How does an antibody hold a patch of loops where carboxylates and exposed backbone sit right beside prolines and other hydrophobic side chains? Covering the greasy parts pays, but every polar group taken out of water needs a new partner. That was the problem posed by this site on a bacterial MIP18 family-like domain-containing protein.

Here was the target: METTTLTEAELKEEIVKAIKRVYDPEIPVDVYELGLIYDLKIFPVNNVYVSMTLTSPSCPSAGTLPGEVEQRIREVEGVNDVSLELTFDPPYTTEMMSEEARLELGFM

And here was the starting antibody Fv: VH: EVQLVQSGAEVKKPGESLKISCKGSGYGIDVLSVGWVRQMPGKGLEWMGMILPVIDLIRYSPSFQGQVTISADKSITTAYLQWSSLKASDTAMYYCARTRYDGPVALLGPWGQGTLVTVSS VL: DIVMTQTPLSSPVTLGQPASISCRSSQSLLDYLGDNALSWLQQRPGQPPRLLIYKASNRYSGVPDRFSGSGAGTDFTLKISRVEAEDVGVYYCMQSLSLPLTFGGGTKVEIK

Backbone model:
Amino acid sequence: METTTLTEAELKEEIVKAIKRVYDPEIPVDVYELGLIYDLKIFPVNNVYVSMTLTSPSCPSAGTLPGEVEQRIREVEGVNDVSLELTFDPPYTTEMMSEEARLELGFM
Amino acid sequence: EVQLVQSGAEVKKPGESLKISCKGSGYGIDVLSVGWVRQMPGKGLEWMGMILPVIDLIRYSPSFQGQVTISADKSITTAYLQWSSLKASDTAMYYCARTRYDGPVALLGPWGQGTLVTVSS
Amino acid sequence: DIVMTQTPLSSPVTLGQPASISCRSSQSLLDYLGDNALSWLQQRPGQPPRLLIYKASNRYSGVPDRFSGSGAGTDFTLKISRVEAEDVGVYYCMQSLSLPLTFGGGTKVEIK
């Protein structure tokens, strides 16, 4: 079997890269830089927990975006299983965007 | 399926103000990003700008910055395009279109039916 | 601003024959995810534009398979394999790599 053993930190970096391929359909910024990922944890045997939100509970992507995030994480080599929680607590605010996202959108 | 319905045709004189509307059905403008496109008679398409109401962001094409105002009223799911002082050169068809993103790539559609604005002295 | 150049300006085509429309951008439309930020729109007479192709080659929902897009970087092509009467109209390429969004000048397809 061809295997690459990653540290937890290295695996987390690859998971973040995978999440950054997922974009919000209403804003041209990836979901990680937009601040939609509230929590990301790796448990024994590389089971991944992710907690995320959406920009609005009424967003048309509510039925698809969480599934896309989950799928991208599952595709990362070394990930065993993924548990994704969708939450609106706390509610999303634009203060949660990264500085990079703010610059890209022209806020600063 | 989202549908965009625009306000009716307008006949105006130079110097008059005008505000035209784009109302979304199903999901409202309050969560959907909407762009405005001008088509002068017999000419091609020109992107004027857009509004991203979820984050209260408005972006203008440099050619239209300061010439028009883009806004939305989330309570009635409606986006607006307005002029404070129309010119004869503003005579054109104006479309609204949903601006959806697939990654960093913007897709324009569906489109409203268009609002014809005629400005003549 | 990214300049989009379309050729030809007019494409009269015999019914049932193919049509080919070219679009060139002033800079590469390849984004960092490896997708080309190029769309094709169709505007039938008296109608608003409609999306046909996105990311250079992906057909939008409900678009017949006689429409296909190809190309990468700065050079893109829309092909209609067998032109039908309903395909009459003006076709625009559009880039969405950067704001402002910009369009080609349009290509009129008509039956001769």

I'll mark binder residues HC or LC, for heavy and light chain, numbered sequentially along each; unmarked residues belong to the target. The structures and binding effects were all computed, not measured, and could be mistaken. Each trial began from the template, the best design up to that point.

The first trial was HC S33H/Y101R/G103M, and the computed guess was that it weakened binding greatly. In the template, HC S33 hydrogen-bonded to E26, HC Y101 paired its backbone with P25 and lay along P25 through P28, and HC G103 grazed Y23. The variant could not be placed reliably, so no single replacement could be blamed. The template stood.

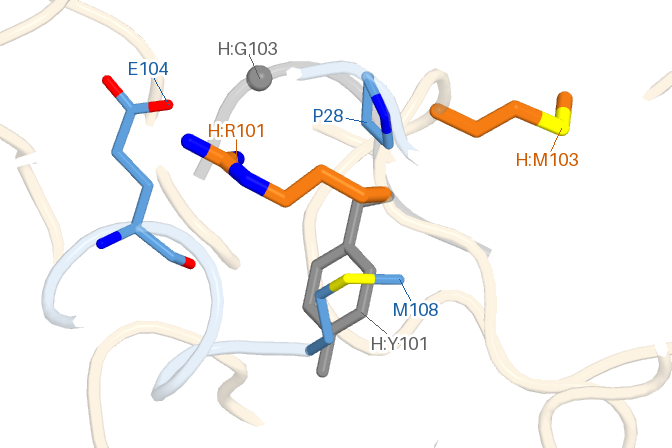
HC Y101R/G103M near P28, E104 and M108, with the old binder laid onto the new pose, old side chains gray, new ones orange and target residues blue. Dashes in these pictures mark polar contacts in a single prediction; the description keeps to bonds found in a majority of the models.

HC P104L was predicted to be highly favorable for binding. The proline had only brushed Y23, whereas leucine settled against both Y23 and P28. That longer hydrophobic reach presumably outweighed two losses: the hydrogen bond from LC Y32 to Y23, and the contact of HC Y101 with I27. This became the template.

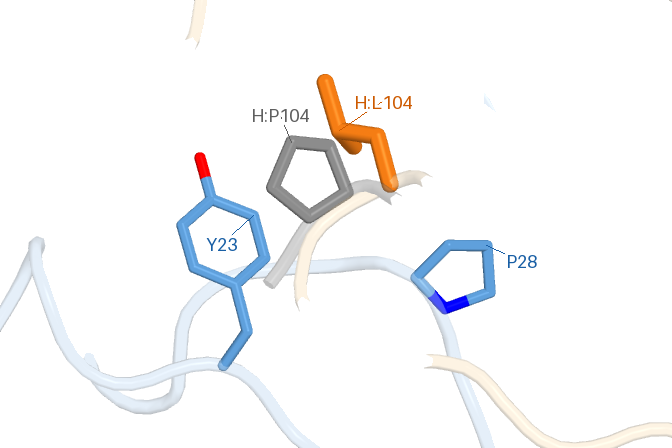
HC P104L with target Y23 and P28.

Next came HC S33Y/L57I/R100H, and the modelled hold on the target was much looser. HC S33 had bonded to E26, HC L57 had rested on L105 and F107, and HC R100 had skimmed P25 and E26. Perhaps a ring crowded E26, but with three replacements and no trustworthy pose, that stayed conjecture. None was kept.

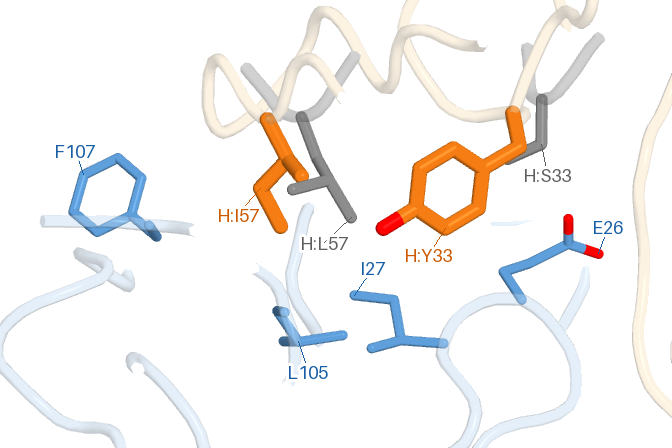
HC S33Y/L57I with target E26, I27, L105 and F107.

HC Y101H/G103I with LC L33Y likely made a far poorer binder than the template, by prediction. HC Y101 had held P25 by its backbone while covering E26 and P28, HC G103 had lightly touched Y23 and P28, and LC L33 had leaned on Y23. The new complex was too uncertain to reveal a cause, and the variant was dropped.

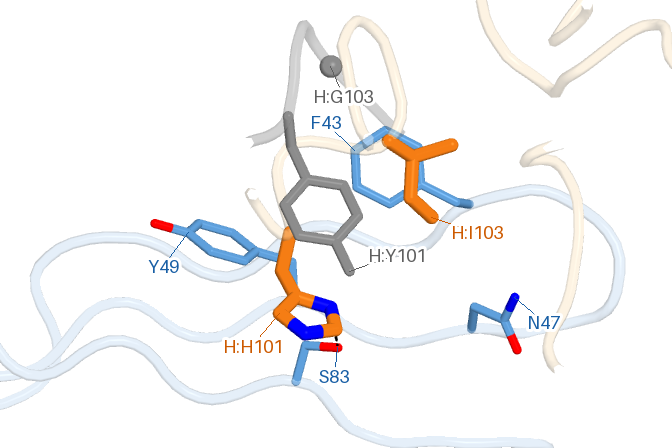
HC Y101H/G103I near target F43, N47, Y49 and S83, with the old binder laid onto the new pose.

The computed binding call for LC L33D was a loss. Aspartate kept leucine's contact with Y23 and even added a hydrogen bond to it. My reading was that the bond did not repay the cost of drawing a charge out of water beside an aromatic ring. Leucine stayed.

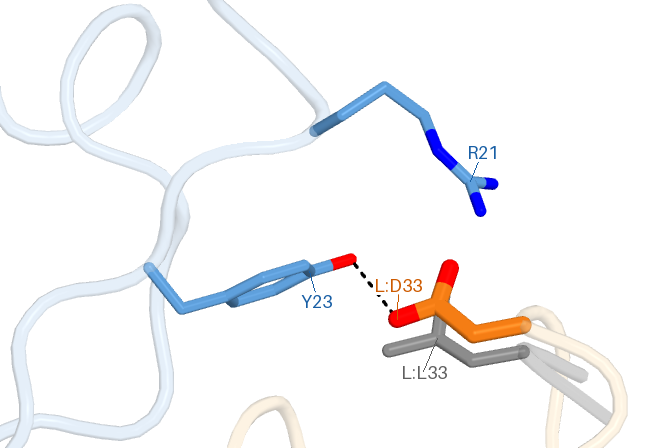
LC L33D with target R21 and Y23.

For HC D30E, the prediction was that binding remained about unchanged. Aspartate had just reached S56 and S58; glutamate, one carbon longer, lay against S58 and hydrogen-bonded to it. Water may have served that serine equally well. The template kept its aspartate.

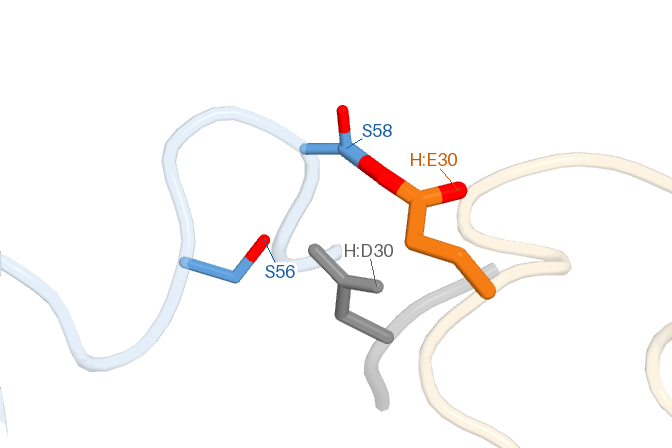
HC D30E with target S56 and S58.

HC S33R was modelled as roughly neutral for binding. Serine's bond to the E26 side chain gave way to one from the binder's backbone, while the arginine side chain bonded to the E26 backbone. Around it, HC V31 gained S58 and HC L52 gained E26, but HC I55 lost M97 and HC Y101 lost E26. The exchanges apparently cancelled, and arginine was not carried forward.

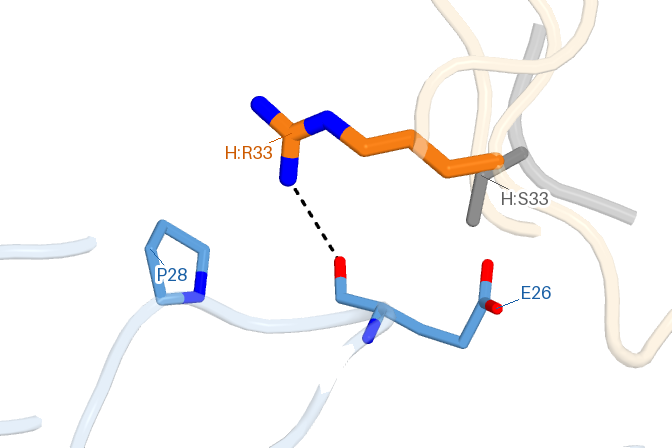
HC S33R with target E26 and P28.

With HC T99A, the expected hold was neither tighter nor looser. Threonine and alanine alike scarcely met E26. Elsewhere, HC Y101 regained I27, while HC V31 left P60 and HC S33 lost its bond to E26. The template was retained.

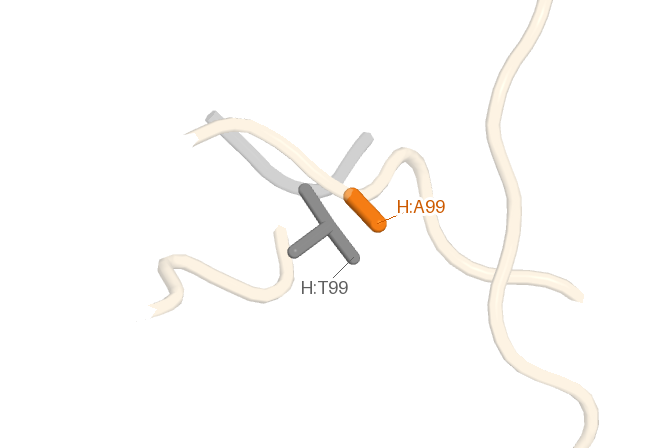
HC T99A, with no target residue close enough to draw.

HC T99H/R100D with LC L33W gave what was predicted to be a far poorer binder. The two original HC residues had sat at the fringe of E26, and LC L33 against Y23. An aspartate near E26 could have been repelled, or the rings could have been too bulky, but no dependable pose emerged to settle it. All three were discarded.

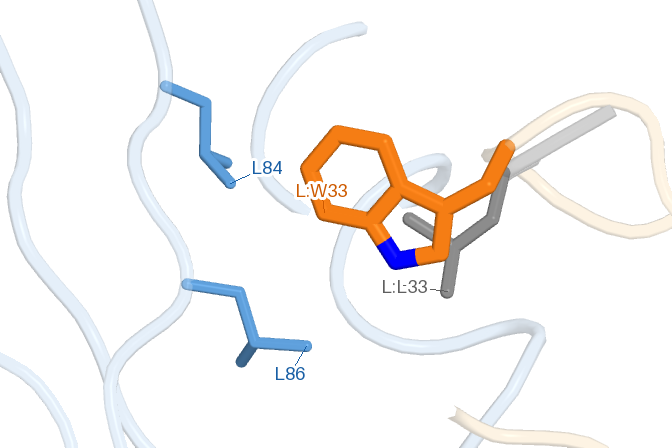
LC L33W near target L84 and L86, with the old binder laid onto the new pose.

For HC R59E, the modelled call was a loss of binding. Arginine had donated a hydrogen bond to the L105 backbone; glutamate merely grazed that residue. A carboxylate cannot donate to a backbone carbonyl, which plausibly explained the result. Arginine remained.

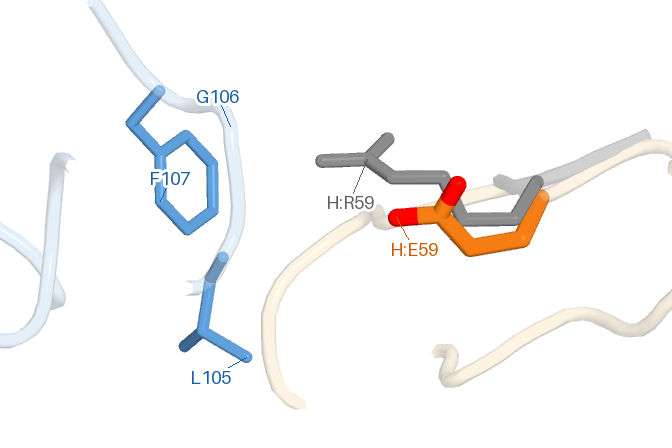
HC R59E with target L105, G106 and F107.

The computed guess for HC S33N was that it strengthened binding. Where serine had bonded only to the E26 side chain, asparagine engaged that side chain through its backbone, and the E26 backbone through its amide. HC Y27 picked up C59, HC V31 S58 and HC Y101 I27, although HC I55 lost M97. Arginine had made the same kinds of bonds without benefit, so the compact amide perhaps suited its neighbors better. This became the template.

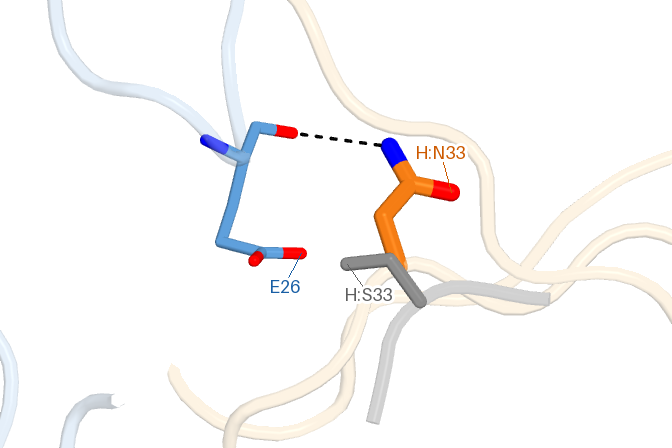
HC S33N with target E26.

LC L101Y was essentially neutral for predicted binding. Neither side chain touched the target steadily. At a distance, HC D30 gained contacts with S56 and S58 and HC N33 a bond to E26, while HC Y27 let go of C59 and P60, and HC V31 of S58. The replacement was left behind.

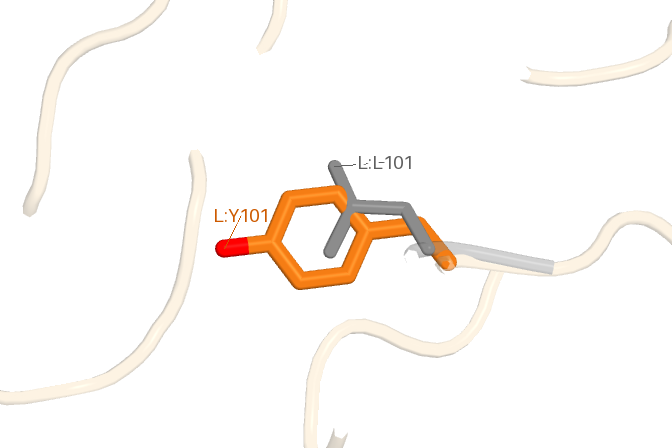
LC L101Y, with no target residue near enough to show.

The change was then HC T99V with LC Y32K/L97K, and the computed hold was tighter. LC Y32 had only brushed Y23, but lysine there formed a salt bridge with E104. HC V99 stayed at the edge of E26, and LC K97, like the leucine before it, found no lasting partner. Elsewhere HC D30 gained S58, HC N33 a bond to E26 and HC I55 a contact with L105, while HC Y27 and HC V31 lost their packing along S58 to P60. The salt bridge was an attractive explanation, though no variant isolated it. All three entered the template.

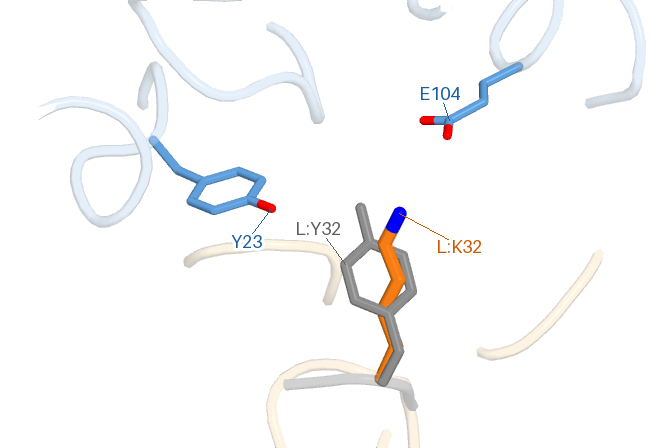
LC Y32K with target Y23 and E104.

HC V31Y was expected to bind on par with the template. Valine had hardly reached S56, while tyrosine lay against E26 and S56 and hydrogen-bonded to T55, and HC D30 added a bond to S58. The contacts did not explain why no gain followed. Valine stayed.

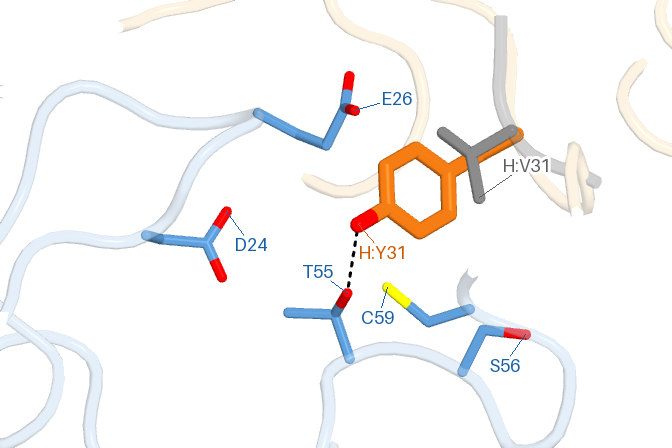
HC V31Y with target D24, E26, T55, S56 and C59.

So the best design overall carried HC S33N/T99V/P104L and LC Y32K/L97K. It was predicted to bind far better than the start, through a confidently modelled interface.

Its sequence was: VH: EVQLVQSGAEVKKPGESLKISCKGSGYGIDVLNVGWVRQMPGKGLEWMGMILPVIDLIRYSPSFQGQVTISADKSITTAYLQWSSLKASDTAMYYCARVRYDGLVALLGPWGQGTLVTVSS VL: DIVMTQTPLSSPVTLGQPASISCRSSQSLLDKLGDNALSWLQQRPGQPPRLLIYKASNRYSGVPDRFSGSGAGTDFTLKISRVEAEDVGVYYCMQSKSLPLTFGGGTKVEIK

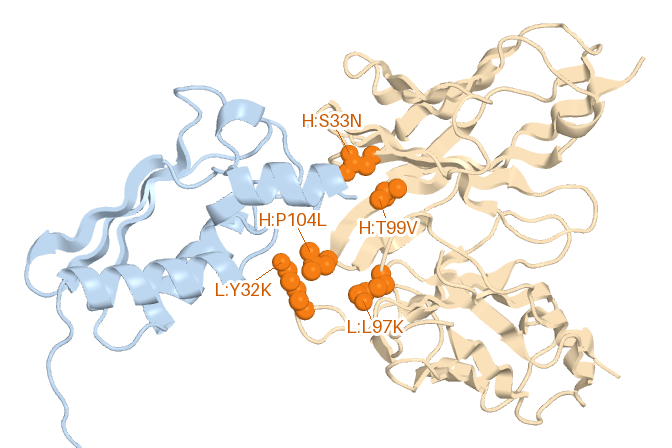
The whole final complex, with the target pale blue, the binder pale orange and side chains that differ from the start as orange spheres.

What did this target want from a binder? The predictions favored polar partners around E26: a salt bridge from HC R98 and a compact amide at HC N33. Beside them they favored hydrophobic cover, with HC L104 on Y23 and P28, LC L33 on Y23, and HC Y101 across E26 to P28, its backbone bonded to P25. On the other flank, the preferred design set HC I55 against I27, T94, M97 and L105, and HC L57 against L105. It offered the L105 and M108 backbones a donor in HC R59, and E104 a positive charge in LC K32.

The predictions argued against carboxylates at LC 33 and HC 59. Combinations that put rings at HC 33 or LC 33, or replaced HC Y101, also fared badly, though the blame could not be divided. And extra hydrogen bonds toward T55 and S58 brought no predicted benefit.